The target was a DUF503 domain-containing protein from the bacterial division WOR-3, possibly a single domain of it. Its binding site spanned a helix, neighbouring strands and several loops, and the binder was a nanobody (VHH).

Target sequence: MSVGLLLLDCFVNQSRSLKDKRRIIKSMTERLRRNFNIAICEVEYQNQWQRARLAIVLVNTRWSMAQRTISRILGFFERDRRIELLNAETQKLY

Starting nanobody: EVQLVESGGGLVQPGGSLRLSCAASGFPPGDKYVIGWVRRAPGKGEELVARLRSSTGDTSYADSVKGRFTISADISKNTAYLQMNSLRVEDTAVYYCARRLDVTPEYPVFRAYWGQGTLVTVSS

Structure prediction before any mutation:
């Protein structure tokens, strides 16, 4: 059993307000929860209209499977033109 | 080590043009980077104005600058550019260059490096 943490810093390109950012982040996080076995929340830059830092926690049977899920999650972000990734950091928690 | 140095900022009248440069050093040679320009106006948050994926040439622009700004890169000089035309007062900001590795399936860890910023002032 492995537990992983993925920390993402990003821009929400189309956001013109905090309300716009929160709507786009909510849309993206709901789509991620539907497609992946994860927990996700915004952890920093809550008062900025284009910046967000997201924390994603996932569990899988093996670390290699968690790494594949992480790669699929990053691909999911790269295909969403509303979001531009700045940083991605992965930690094996367990 | 790894450095990004912006230049080309200054004072310009509305309708004018400027070309910003971002010279990079300490990065491995190649075209597998994502390069961006971010601006911060006084009392406002950060805005991503332009982004270039060096491997494919794919570009993206904020709606506020589409048709006026062009991002490009010269691989031989390891330098990225932002051509800013038809400048407006609301374009006044400090402009930062940012650069990170492109995402790969094998190593999905990356961090953006930032320059020090260059000031662009648009006023009549």

Residues were numbered sequentially along each chain, without an antibody scheme. All structures were predicted, and every binding outcome was computed from them rather than measured.

At the start, the nanobody's CDR3 lay against target helix residues Ile70 to Glu78 and strand residues Leu85 to Ala88. Its framework covered target Phe11, and its arginines paired with target Glu78 and Glu84. This design served as the current lead until a candidate bettered it.

Candidate 1 carried A112F and was predicted to bind far more weakly. In CDR3, Ala112 had rested against target Leu86, with backbone hydrogen bonds to Leu86 and Asn87. The mutant could not be placed reliably, but a residue held so close to a strand plausibly had no room for an aromatic ring.

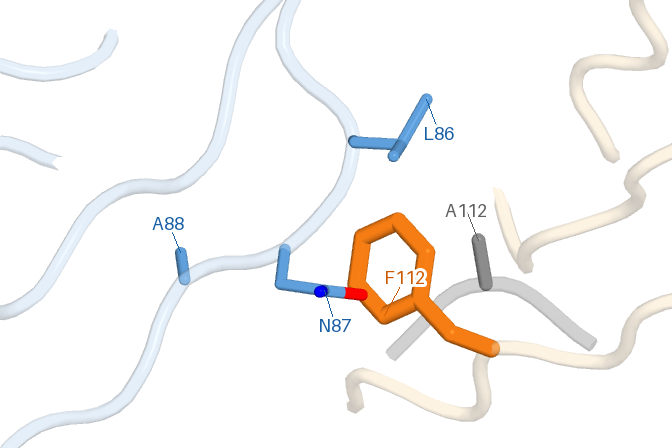
A112F laid onto the earlier pose, with the old side chain gray, the new one orange and target Leu86, Asn87 and Ala88 blue. The close-ups each come from a single predicted structure, whose polar contacts are dashed; only those that persist from model to model count as bonds in the text.

Candidate 2 combined R111K and A112P in CDR3, and predicted binding was much weaker. Lys111 gained a salt bridge to target Glu89, and other contacts appeared, but binder Trp114 left target Phe11. Proline, which lacks an amide hydrogen, lost the backbone bonds that Ala112 had made, and this probably outweighed the gains.

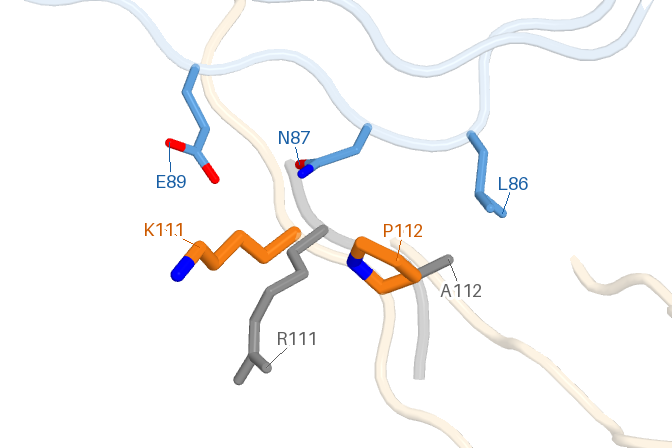
R111K and A112P beside target Leu86, Asn87 and Glu89.

Candidate 3, V109M, left predicted binding about the same. Val109 in CDR3 had only grazed target Ala88 and Thr90, whereas the longer methionine lay against Glu89 and Thr90. The extra contact brought no evident benefit, and the mutation was not kept.

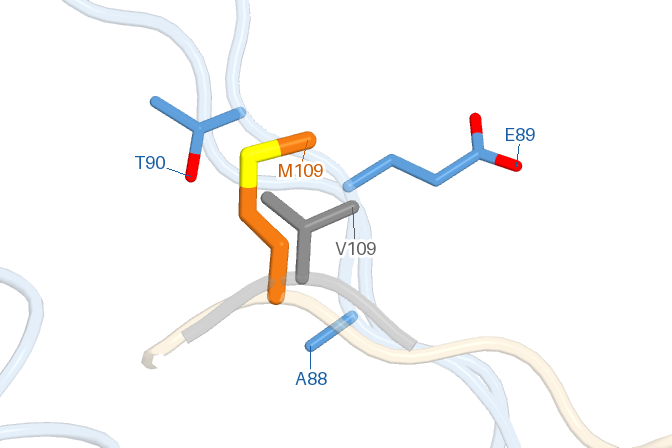
V109M near target Ala88, Glu89 and Thr90.

With P108S, R111L and A112Q, candidate 4 was expected to bind far more weakly. No dependable complex emerged. Serine replaced a proline that had nestled against target Ile70 and Leu74, and glutamine enlarged position 112, but the three CDR3 mutations could not be judged separately.

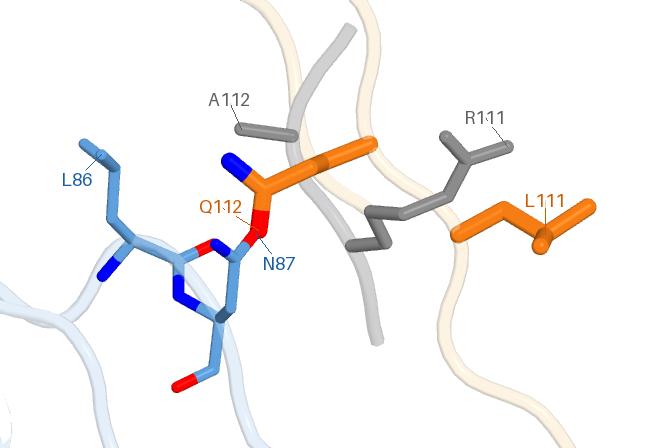
R111L and A112Q laid onto the earlier pose, by target Leu86 and Asn87.

Candidate 5 introduced F110K, which sharply weakened predicted binding. Phe110 in CDR3 had covered target Leu85 through Ala88 and paired its backbone with Ala88. The lysine variant had no trustworthy binding geometry, suggesting that this largely nonpolar patch would not accommodate a charge.

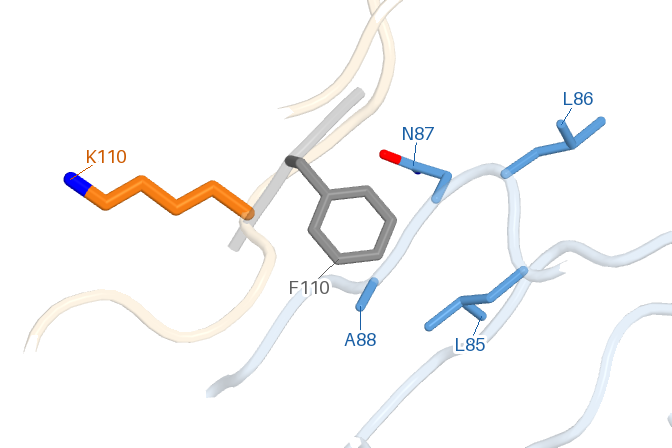
F110K against target Leu85 through Ala88.

Candidate 6 paired Y107T with V109S and was predicted to bind more tightly. Tyr107 in CDR3 had made no stable contact, while threonine brushed target Leu74. Ser109 formed a hydrogen bond to the backbone of target Thr90, a natural partner for a small hydroxyl side chain. Either mutation may have helped, and both passed into the current lead.

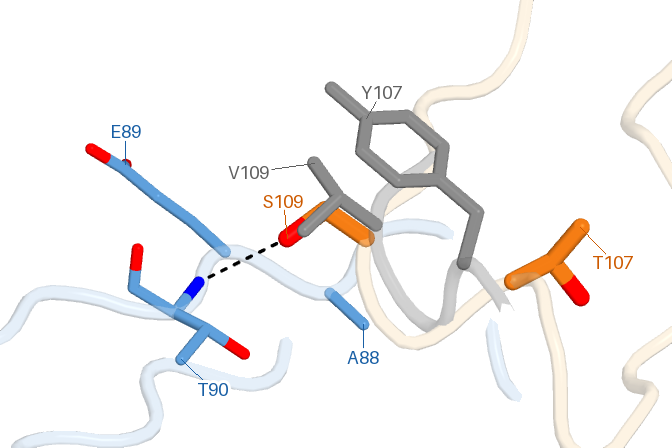
Y107T and V109S, with target Ala88, Glu89 and Thr90.

For candidate 7, D31G with F110V, the prediction was weaker binding. Position 31 in CDR1 had no lasting contact before or after. Val110 kept the backbone bond to target Ala88 but packed only against Asn87, giving up the ring's wider coverage. That loss was a likely cause, although an indirect effect of glycine remained possible.

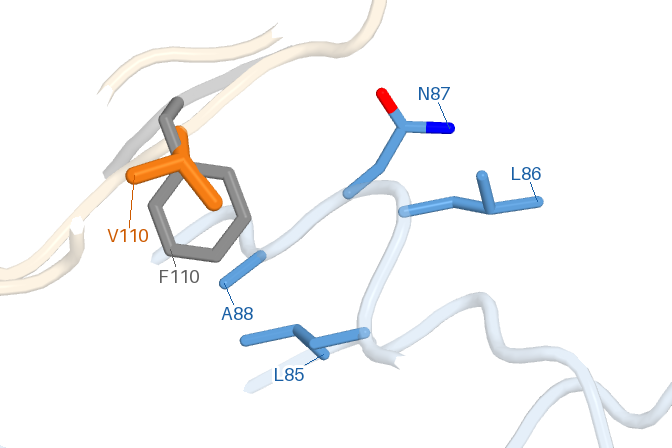
F110V alongside target Leu85 through Ala88.

Candidate 8 brought together D102E, P108G and F110L in CDR3, and modelled binding tightened. Asp102 had sat close to the like-charged target Glu78, whereas Glu102 scarcely met it, perhaps easing repulsion. Gly108 preserved a backbone bond to target Thr90 that proline had by then formed. Leu110 retained nonpolar contact with target Leu85 and Ala88, and the backbone pairing with Ala88.

Binder Val103 and Thr107 also gained backbone hydrogen bonds to target Glu78 and Ser71, respectively, while Ser109 lost its bond to target Thr90. The loop seemed to have resettled, and no single mutation could take the credit. This candidate became the current lead.

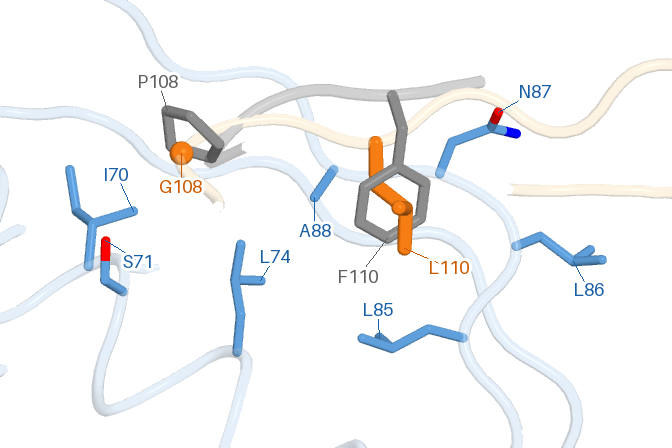
P108G and F110L among target Ile70, Ser71, Leu74 and Leu85 through Ala88.

Candidate 9 contained R51K, P105Y and L110N and was predicted to bind much more weakly. The binder's Arg51, in CDR2, had formed a salt bridge with target Glu84, and Pro105 had lightly touched target Ser71. No reliable complex was obtained. Polar asparagine on the nonpolar patch beneath position 110 was one suspect among the three.

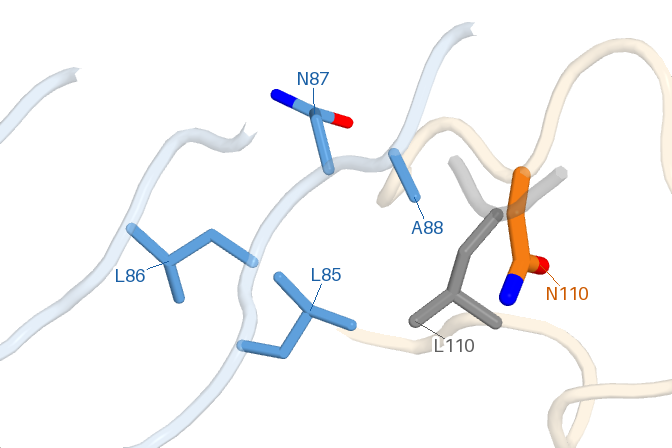
L110N next to target Leu85 through Ala88.

In candidate 10, R100S and L110F made computed binding far weaker. Arg100 in CDR3 had linked helix and strand, through a salt bridge to target Glu78 and a hydrogen bond to the backbone of Leu85. The variant could not be positioned with confidence. Since phenylalanine had served at 110 before, the short, uncharged serine was the likelier cause.

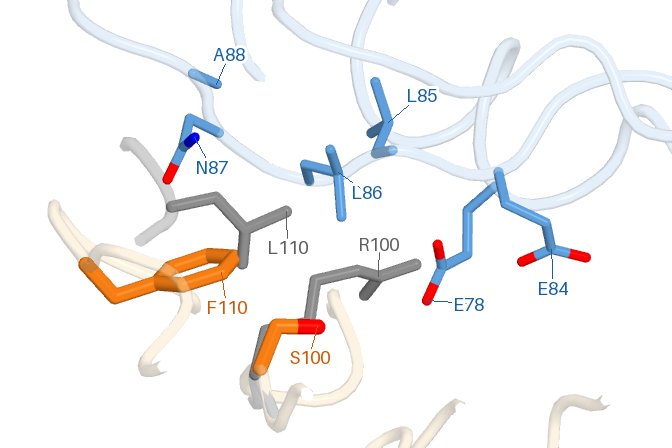
R100S and L110F laid onto the earlier pose, with target Glu78 and Glu84 through Ala88.

Candidate 11, bearing V103R, S109Y and R111Q in CDR3, was expected to bind more weakly. Val103 had leaned on target Leu74 and Glu78, but arginine held no steady contact. Tyr109 reached target Glu89, and position 111 stayed peripheral. With Thr107 also losing its bond to target Ser71, a poorer fit to the helix was a reasonable explanation.

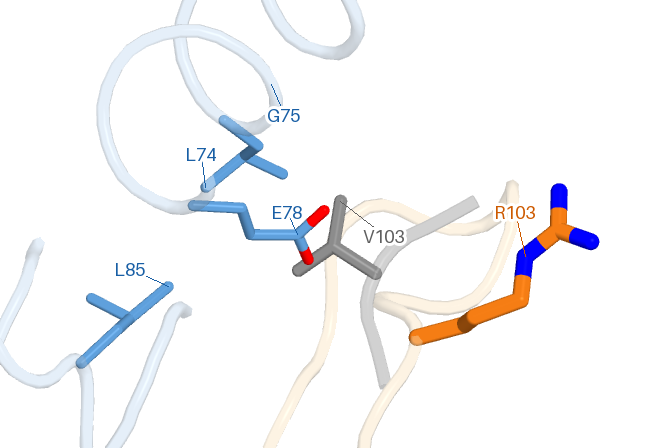
V103R near target Leu74, Gly75, Glu78 and Leu85.

Candidate 12 made the CDR3 mutations V103N, G108L and R111D, and predicted binding weakened. Leu108 gained packing against target Gln67, Ile70 and Ser71, while Asp111 remained marginal. However, Asn103 lost target Leu74 and the backbone bond to Glu78, and binder Ala112 lost its backbone pairing with target Leu86. These losses may have exceeded the gain.

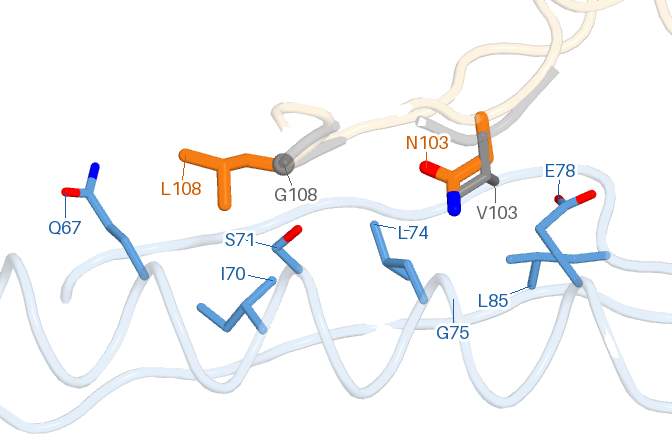
V103N and G108L with target residues including Gln67, Ile70, Leu74 and Glu78.

Candidate 13 tested L110V alone, with essentially no change in predicted binding. Valine packed against target Asn87 and Ala88 instead of Leu85 and Ala88, and the backbone bond survived. In this version of the loop, a smaller nonpolar residue apparently sufficed. The current lead kept leucine.

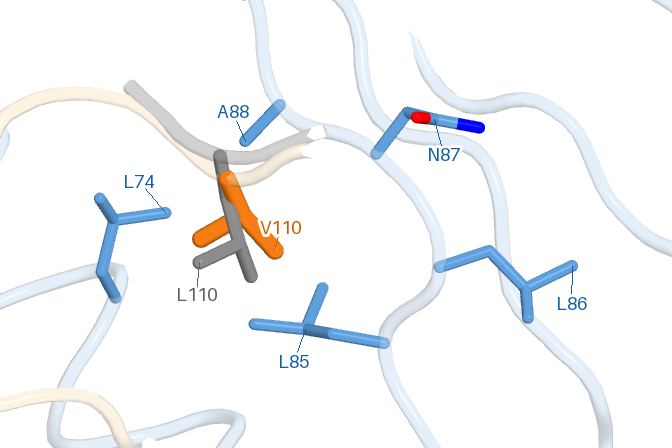
L110V with target Leu74 and Leu85 through Ala88.

Candidate 14 carried G108V and was predicted to bind more tightly. Valine kept the backbone bond to target Thr90 and added packing against helix residues Gln67 and Ile70, probably filling space that glycine left empty. Binder Glu46, Ser60 and Pro105 gained hydrogen bonds to target Gln48, Asn13 and Ser71, respectively, while Thr107 lost its bond to that serine. Here the gain belonged to one mutation, which joined the current lead.

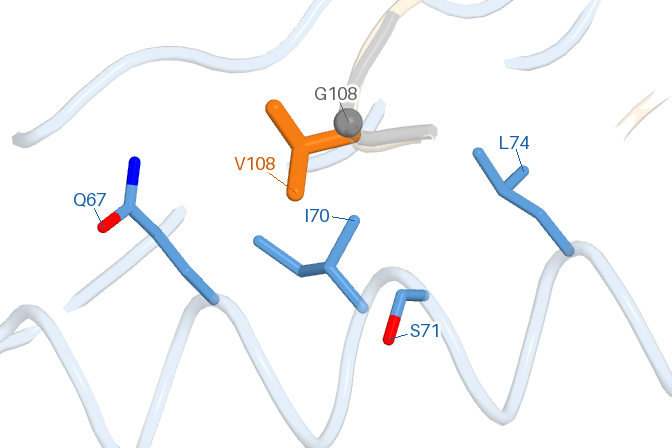
G108V facing target Gln67, Ile70, Ser71 and Leu74.

With V108F and A112L, candidate 15 was modelled as binding more weakly. Phe108 maintained the helix contacts and also packed against target Thr90. Leu112 still touched target Leu86 but no longer paired with its backbone. This fitted the other replacements of Ala112, although the bulk of Phe108 could also have contributed.

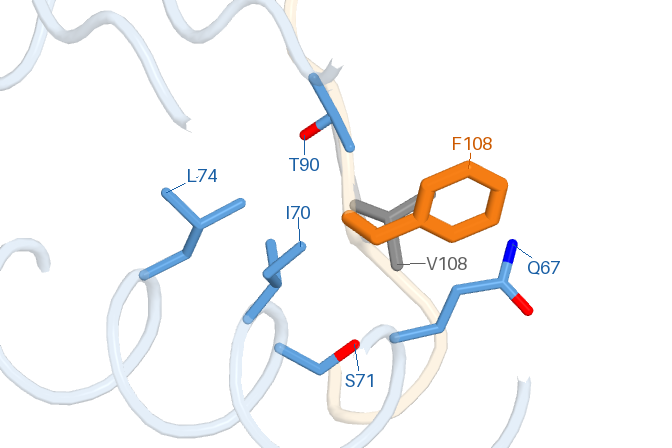
V108F beside target Gln67, Ile70, Ser71, Leu74 and Thr90.

Candidate 16 combined V34L in CDR1 with R53K and D58N in CDR2, giving weaker predicted binding. Leu34 gained contact with target Glu84. Lys53, shorter than arginine, lost the salt bridge to target Glu78 despite keeping its charge, and neutral Asn58 lost the one to target Arg81. The missing charge pairs probably mattered most.

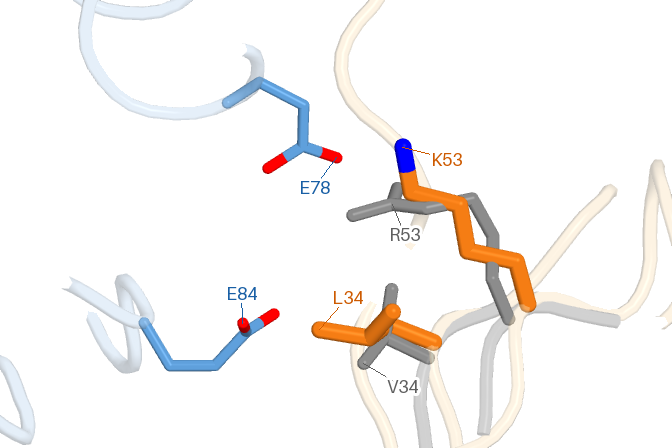
V34L and R53K near target Glu78 and Glu84.

Candidate 17, R111V, was predicted to bind about as tightly as the current lead, which stayed in place. Both arginine and valine merely skimmed target Leu86 and Asn87, so this CDR3 side chain appeared to contribute little.

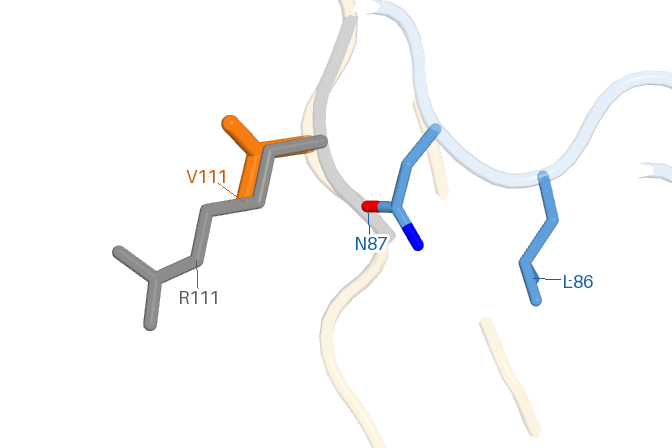
R111V by target Leu86 and Asn87.

Candidate 18 paired L101P with L110V, and predicted binding hardly moved. Neither residue at CDR3 position 101 engaged the target steadily. Val110 lay against target Leu85, Asn87 and Ala88 with its backbone bond intact, consistent with the result for L110V alone. Neither mutation was carried forward.

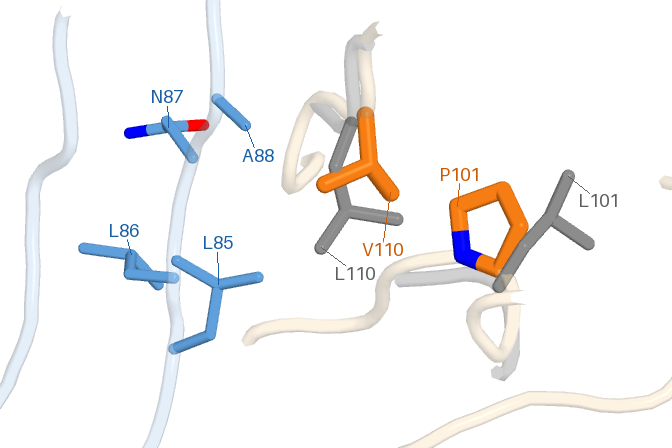
L101P and L110V, with target Leu85 through Ala88.

The best design overall was candidate 14, which differed from the start by D102E, Y107T, P108V, V109S and F110L. Its interface was modelled with confidence, and it was predicted to bind far more tightly than the starting nanobody.

Final nanobody: EVQLVESGGGLVQPGGSLRLSCAASGFPPGDKYVIGWVRRAPGKGEELVARLRSSTGDTSYADSVKGRFTISADISKNTAYLQMNSLRVEDTAVYYCARRLEVTPETVSLRAYWGQGTLVTVSS

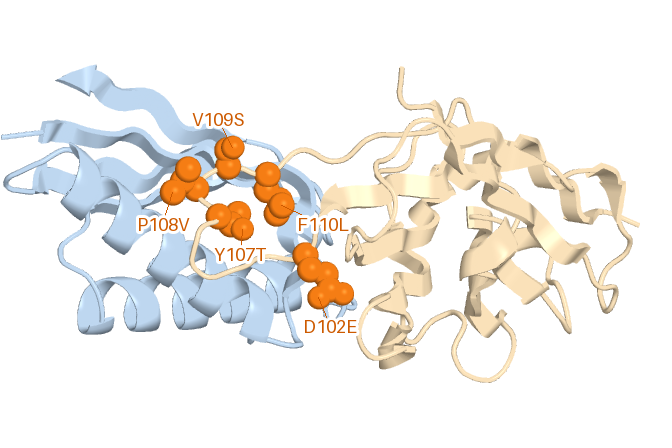
The whole final complex, with the target pale blue, the binder pale orange and side chains that differ from the start as orange spheres.

Taken together, the predictions favored a CDR3 that hydrogen-bonded its backbone to target Leu86, Ala88 and Thr90 while setting compact nonpolar side chains against the helix. On the binder, that meant a small alanine at 112, a nonpolar residue such as leucine at 110, and valines at 103 and 108. Positions 109 and 111 were more permissive.

Around this core, the favored design kept binder Arg51, Arg53 and Arg100 against the target's acidic Glu78 and Glu84, and binder Asp58 against target Arg81. Framework Val38 and Leu48 covered target Phe11, though neither was varied. The predictions disfavored bulk or proline at 112, charged or polar residues at 103 and 110, and replacement of the salt-bridging residues, with the caution that most of these changes were seen only alongside other mutations.